# Mutations in a nanobody designed against ribonuclease H

The target was ribonuclease H from Myxococcota.

Target sequence: MDPIIAYTDGACSGNPGPAGVGVVLVCGDKRKEISAYIGEGTNNIAELMAVAHALEAIKDRAREVVIYTDSSYAIGVLSKGWKAKANVELIAKMRALAAGFSNLRFQWVRGHSGIVENERCDELAREAVKRRS

Starting nanobody: EVQLVESGGGLVQPGGSLRLSCTASGMTGPIDMMGWYRQAPGNQRELAATISFFGLKNYADSVKGRFTISRDKNTVYLQMNSLKPEDTAVYYCHLRLRGESGSNANYWGQGTQVTVSS

Predicted complex (target, then binder):
Amino acid sequence: MDPIIAYTDGACSGNPGPAGVGVVLVCGDKRKEISAYIGEGTNNIAELMAVAHALEAIKDRAREVVIYTDSSYAIGVLSKGWKAKANVELIAKMRALAAGFSNLRFQWVRGHSGIVENERCDELAREAVKRRS
Amino acid sequence: EVQLVESGGGLVQPGGSLRLSCTASGMTGPIDMMGWYRQAPGNQRELAATISFFGLKNYADSVKGRFTISRDKNTVYLQMNSLKPEDTAVYYCHLRLRGESGSNANYWGQGTQVTVSS
Repeated sequence: MDPIIAYTDGACSGNPGPAGVGVVLVCGDKRKEISAYIGEGTNNIAELMAVAHALEAIKDRAREVVIYTDSSYAIGVLSKGWKAKANVELIAKMRALAAGFSNLRFQWVRGHSGIVENERCDELAREAVKRRS
Repeated sequence: EVQLVESGGGLVQPGGSLRLSCTASGMTGPIDMMGWYRQAPGNQRELAATISFFGLKNYADSVKGRFTISRDKNTVYLQMNSLKPEDTAVYYCHLRLRGESGSNANYWGQGTQVTVSS
């Protein structure tokens, strides 16, 4: 079975400010995009919510899933056991969601690395902020 | 067809409390956000409180600490405490459904009147 590869990015106009998320999901030949405005937030909230949108879109929770993000904050709190000093309730809910996946891992990527899917996520997130929807 | 059924409005004295509820049905996709907007006479409709599918809450500055939004499945609640005459408005339930790559679908209730006066 092909793994699901999810690319995620958050955008925020100001910190705090209007925030949006972009997600690209790839599974074999299939591809799905998400662009969603999430209201007022911070850069870190936008990054966490982008991962949340990716995980919620995946119904087959037994499949191998890899989440790509350029957020060291998201990686830290979701996969490295960093203590949540802010966003405590959101992170607790995300950890519970992640625990429902039997084969989930997170992969850090450097921002602006030239990966087409990461660049598309950035565009999707910024479009959501502009659209406010 | 998507329907939003609102309840809980009314007349209260300053300092009083009301609890609004709104139940959504007939959705063609997953809920992205629910909330409450309000419109006083002569003003534009403004955000009062919203809650995302994942529990992220947003409040207008004017209601922080007095209003609490919550959601149980397809029903959103707004607990309004320490009400002031400035809170007098028609309160509209708002529902946003998640769409792919683009605008999400937005739906509005008919509104419920909240009046705060002595």

All structures and outcomes here were computed rather than measured, and real binding may differ.

Round 1. D32Y, in the nanobody's CDR1 loop (each chain is numbered sequentially), lowered predicted affinity. It replaced a small acidic side chain with a bulky aromatic one. Neither design could be placed reliably on the target, so contacts could not explain the loss. The starting design remained the incumbent.

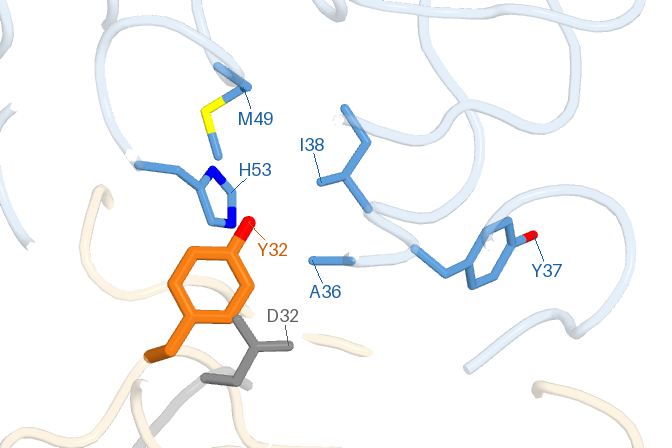
D32Y, with the old side chain in gray, the new one in orange, and target Ala36, Tyr37, Ile38, Met49 and His53 in blue. Here and below, any dashes link polar atoms that lie close in one sampled model; the description keeps to bonds found in a majority of the models.

Round 2. With L56Q in CDR2, predicted affinity was essentially unchanged. Exchanging hydrophobic leucine for polar glutamine left the binding mode unresolved, and the mutation was not kept.

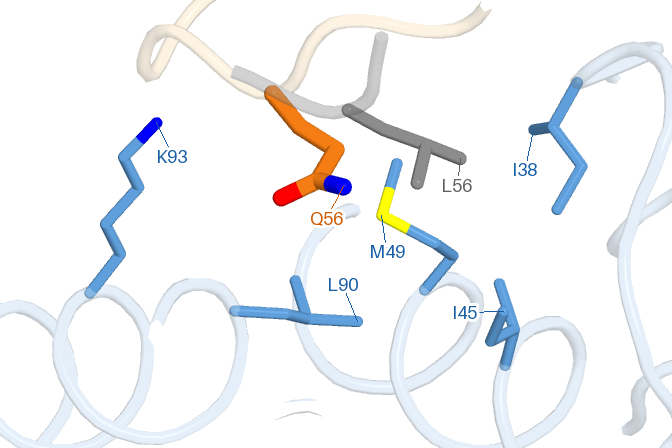
L56Q with target Ile38, Ile45, Met49, Leu90 and Lys93.

Round 3. F54W gave lower predicted affinity than the incumbent. This CDR2 position stayed aromatic but gained a larger ring system. Without a dependable model of the complex, the cost could not be traced to any contact.

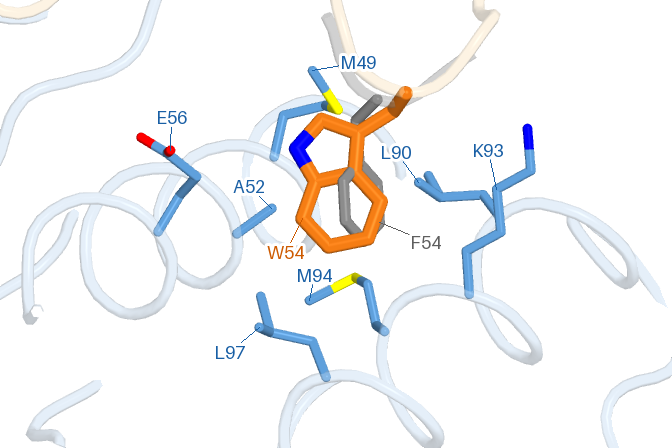
F54W with target residues including Met49, Ala52, Leu90 and Lys93.

Round 4. F53Y+R98P lowered predicted affinity. The pair added a hydroxyl in CDR2 and replaced a positive charge in CDR3 with proline, which restricts the backbone. The nanobody's placement remained uncertain, and either mutation could have been responsible.

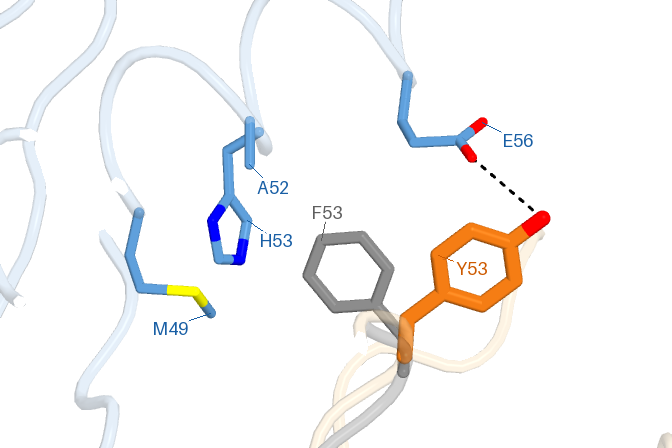
F53Y with target Met49, Ala52, His53 and Glu56.

Round 5. F53S left predicted affinity about level and was not retained. Removing the aromatic ring carried no evident cost, although neither design had a well-defined interface in which to judge its role.

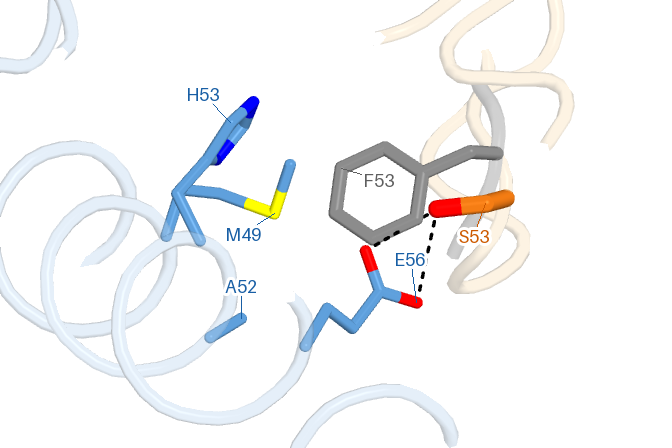
F53S with target Met49, Ala52, His53 and Glu56.

Round 6. After F54A, predicted affinity was lower. Both shrinking and enlarging binder Phe54 had now been unfavorable, suggesting that phenylalanine's size suited the position, though there were no trustworthy contacts to confirm this.

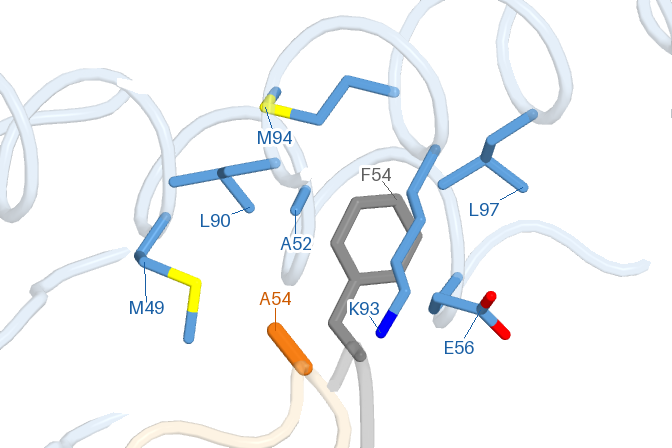
F54A with target residues including Met49, Ala52, Leu90 and Lys93.

Round 7. F53Y alone gave lower predicted affinity. The added hydroxyl was therefore unfavorable even without the proline of round 4. The complex was still too uncertain to show why, and the starting design remained the incumbent.

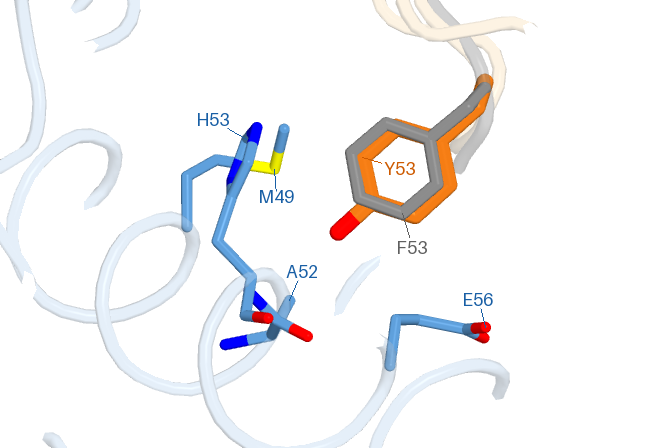
The single mutation F53Y with target Met49, Ala52, His53 and Glu56.

Round 8. For F53M+R98S, predicted affinity was similar to the incumbent's. Flexible methionine replaced the CDR2 ring, and small, neutral serine replaced the CDR3 arginine. No clear binding mode emerged, opposing effects could not be excluded, and neither mutation was kept.

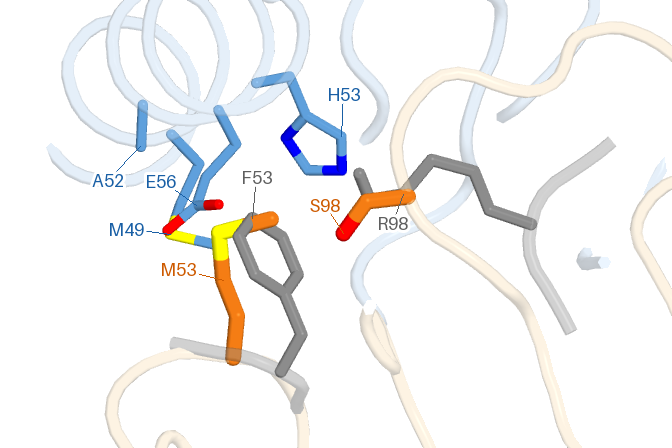
F53M+R98S with target Met49, Ala52, His53 and Glu56.

Round 9. G102A, in CDR3, raised predicted affinity and became part of the incumbent. The nanobody now took up a defined position, in which Ala102 only grazed target Glu33, Ser35, Leu124 and Arg131. Such light contact hardly explained the gain. Alanine allows fewer backbone conformations than glycine, so it may have steadied the loop in a shape that fitted the target.

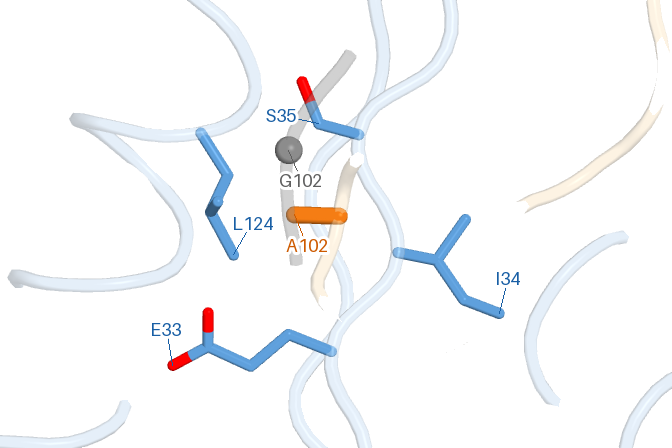
G102A, with the old binder superimposed on the new pose, beside target Glu33, Ile34, Ser35 and Leu124.

Round 10. Adding F53Y+R96K lowered predicted affinity, and the pair was discarded. In the incumbent, binder Phe53 lay against target Ala52, His53 and Glu56 on a helix. Binder Arg96, in CDR3, hydrogen-bonded to the backbone of target Tyr37 and rested against target Ser133. With the mutations, the nanobody no longer had a reliable placement. The tyrosine hydroxyl may have fitted poorly against the helix, consistent with round 7, and the shorter lysine may have failed to reproduce arginine's hydrogen bond. Their contributions were not separated.

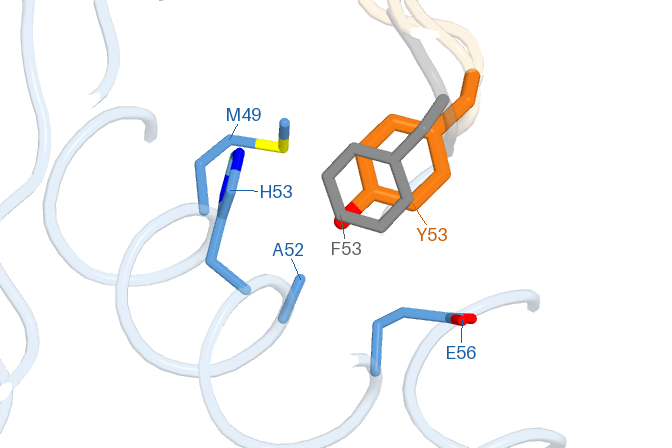
F53Y, from F53Y+R96K, with target Met49, Ala52, His53 and Glu56.

Round 11. S52F+N104S gave higher predicted affinity, and both mutations were carried forward. In CDR2, Ser52 had scarcely reached target Met49, whereas Phe52 packed against both Met49 and Ile38. In CDR3, Asn104 had brushed target Ser35, Arg131 and Ser133, while Ser104 made no persistent contact.

The nanobody also shifted. Its framework Tyr37 gained a hydrogen bond to the backbone of target Arg132, its Leu47 met target Tyr37, and its Arg96 met target Ala36. Binder Met33 lost contact with target Ile38, as did binder Phe54 with target Met94 and Leu97. Covering two hydrophobic side chains with a ring plausibly helped, but neither mutation was tested alone.

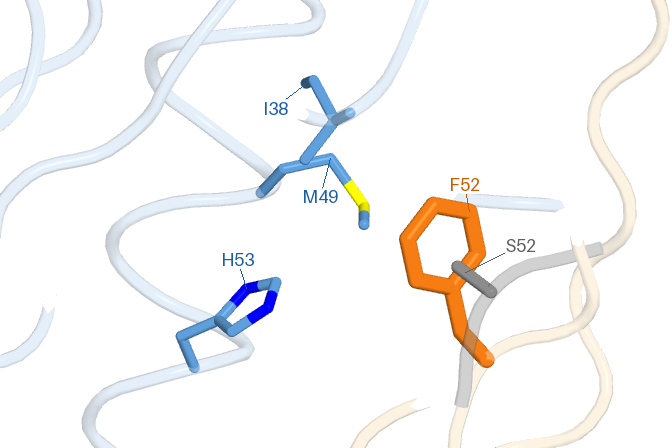
S52F with target Ile38, Met49 and His53.

Round 12. With P30K+R98L, predicted affinity was much higher, and this design became the incumbent. Binder Arg98 had formed a salt bridge with target Glu56 while lying near the like charge of target Arg61, and binder Pro30 had made no lasting contact. Lys30 now supplied the salt bridge from CDR1, although it too sat near Arg61, and Leu98 kept the packing against Glu56. Binder Asp32 gained packing on target His53, while binder Ala102 lost its contact with target Ser35. The pair may have worked by dividing the labor, with CDR1 providing the charge and freeing CDR3 to present a hydrophobic side chain. The gain could not be assigned to either mutation alone.

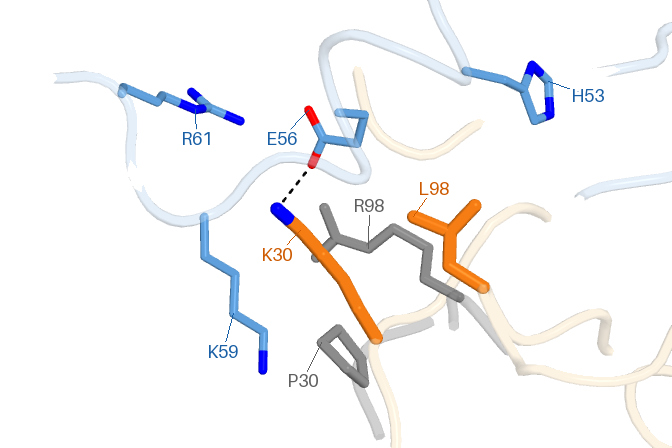
P30K+R98L with target His53, Glu56, Lys59 and Arg61.

Round 13. D32L raised predicted affinity and was retained. Binder Asp32 had both hydrogen-bonded to and packed against target His53. Leu32 gave up the hydrogen bond, kept the packing and also reached target Ile34 on a strand. Nearby, binder Phe52 gained contact with target His53, binder Leu98 moved from target Glu56 to Ile34, and the backbone of binder Gly99 hydrogen-bonded to target Lys32. A continuous hydrophobic patch between helix and strand appeared to be worth more than the lost polar bond. Tyrosine had been unfavorable here in round 1, perhaps because of its bulk, although that design also lacked the intervening mutations.

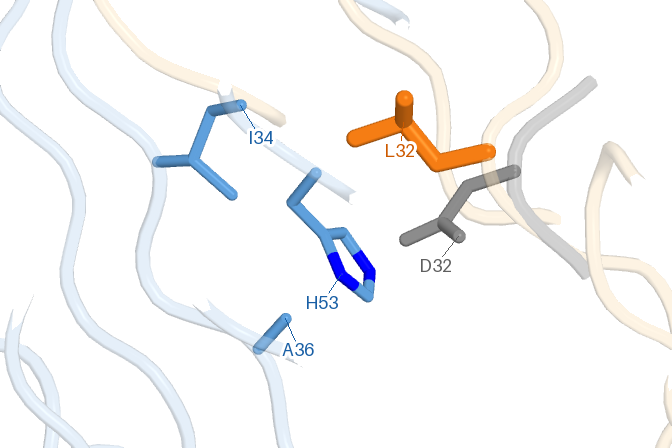
D32L with target Ile34, Ala36 and His53.

Round 14. F52L+F53S gave much lower predicted affinity, leaving the incumbent in place. Binder Leu52 still touched target Met49 and His53 but no longer reached Ile38. Binder Ser53 kept contact with target Glu56 and added a hydrogen bond to it, but lost Ala52 and His53. Binder Phe54 exchanged target Met49 and Leu90 for Glu56 and Leu97, binder Leu32 gained target Ala57, and the framework hydrogen bond to target Arg132 disappeared. The new contacts apparently could not replace the surface covered by two aromatic rings.

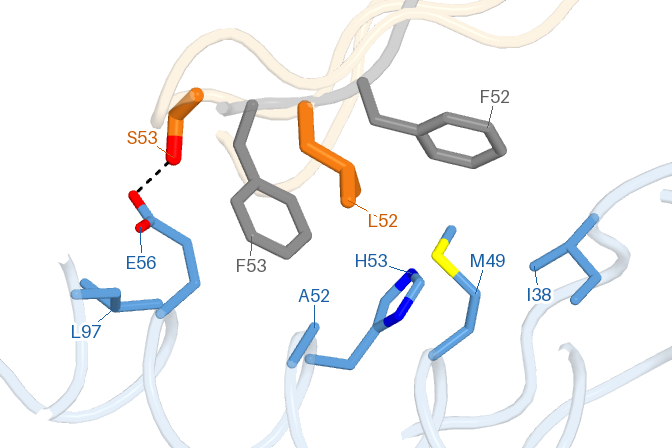
F52L+F53S with target Ile38, Met49, Ala52, His53, Glu56 and Leu97.

Round 15. F53L on its own lowered predicted affinity sharply and was rejected. Binder Leu53 touched only target Glu56, losing Ala52 and His53. Binder Phe54 traded target Leu90 for Glu56, and binder Ser104 lost contact with target Ile34. Binder Arg96 switched its hydrogen bond from the backbone of target Tyr37 to that of Ser35, coming close to positively charged target Arg131. Hydrophobicity alone thus seemed insufficient at position 53, where a flat ring probably fitted the helix and kept neighboring residues aligned. The neutral results with serine and methionine in rounds 5 and 8 may reflect the lack of a settled interface to disrupt.

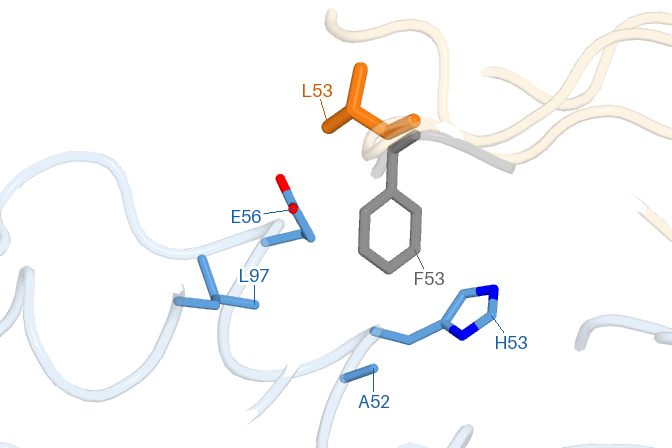
F53L with target Ala52, His53, Glu56 and Leu97.

The best design overall was the incumbent from round 13, carrying P30K+D32L+S52F+R98L+G102A+N104S. Its predicted affinity was much higher than that of the starting nanobody, and its interface was modelled with confidence.

Final nanobody: EVQLVESGGGLVQPGGSLRLSCTASGMTGKILMMGWYRQAPGNQRELAATIFFFGLKNYADSVKGRFTISRDKNTVYLQMNSLKPEDTAVYYCHLRLLGESASSANYWGQGTQVTVSS

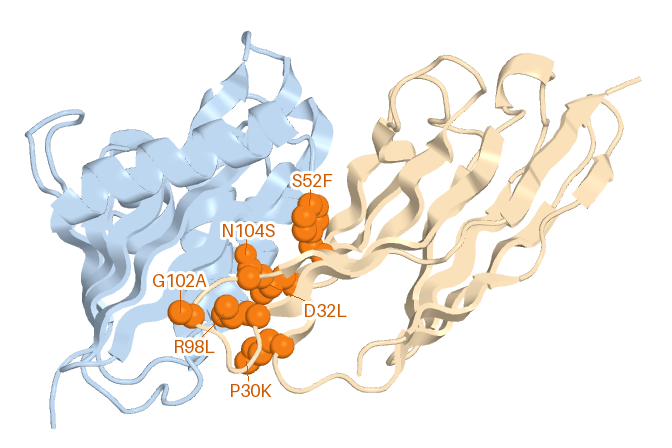
The final complex, with the target in pale blue, the binder in pale orange and the side chains that differ from the start as orange spheres.

The predictions favored a binder that covered the target's helices and adjoining strand with aromatic and aliphatic side chains. In CDR2, Phe52 covered target Ile38, Met49 and His53, Phe53 covered target Ala52, His53 and Glu56, and Phe54 extended across target Met49, Ala52, Leu90 and Lys93. Leucines at binder positions 32 and 98 converged on target Ile34, while a positive side chain at position 30 paired with target Glu56.

Hydrogen bonds to the target's backbone completed the modelled interface. Binder Arg96 engaged target Tyr37, binder Asn58 engaged target Ile38 and Glu40, and the small CDR3 residues Ala102 and Ser104 paired their own backbones with that of target Glu33. Alanine was preferred over glycine at position 102.

The predictions disfavored tyrosine or leucine at binder position 53 and the joint removal of the rings at 52 and 53. They also argued against tryptophan or alanine at 54 and tyrosine at 32, although those mutations were tested only before a defined interface had emerged.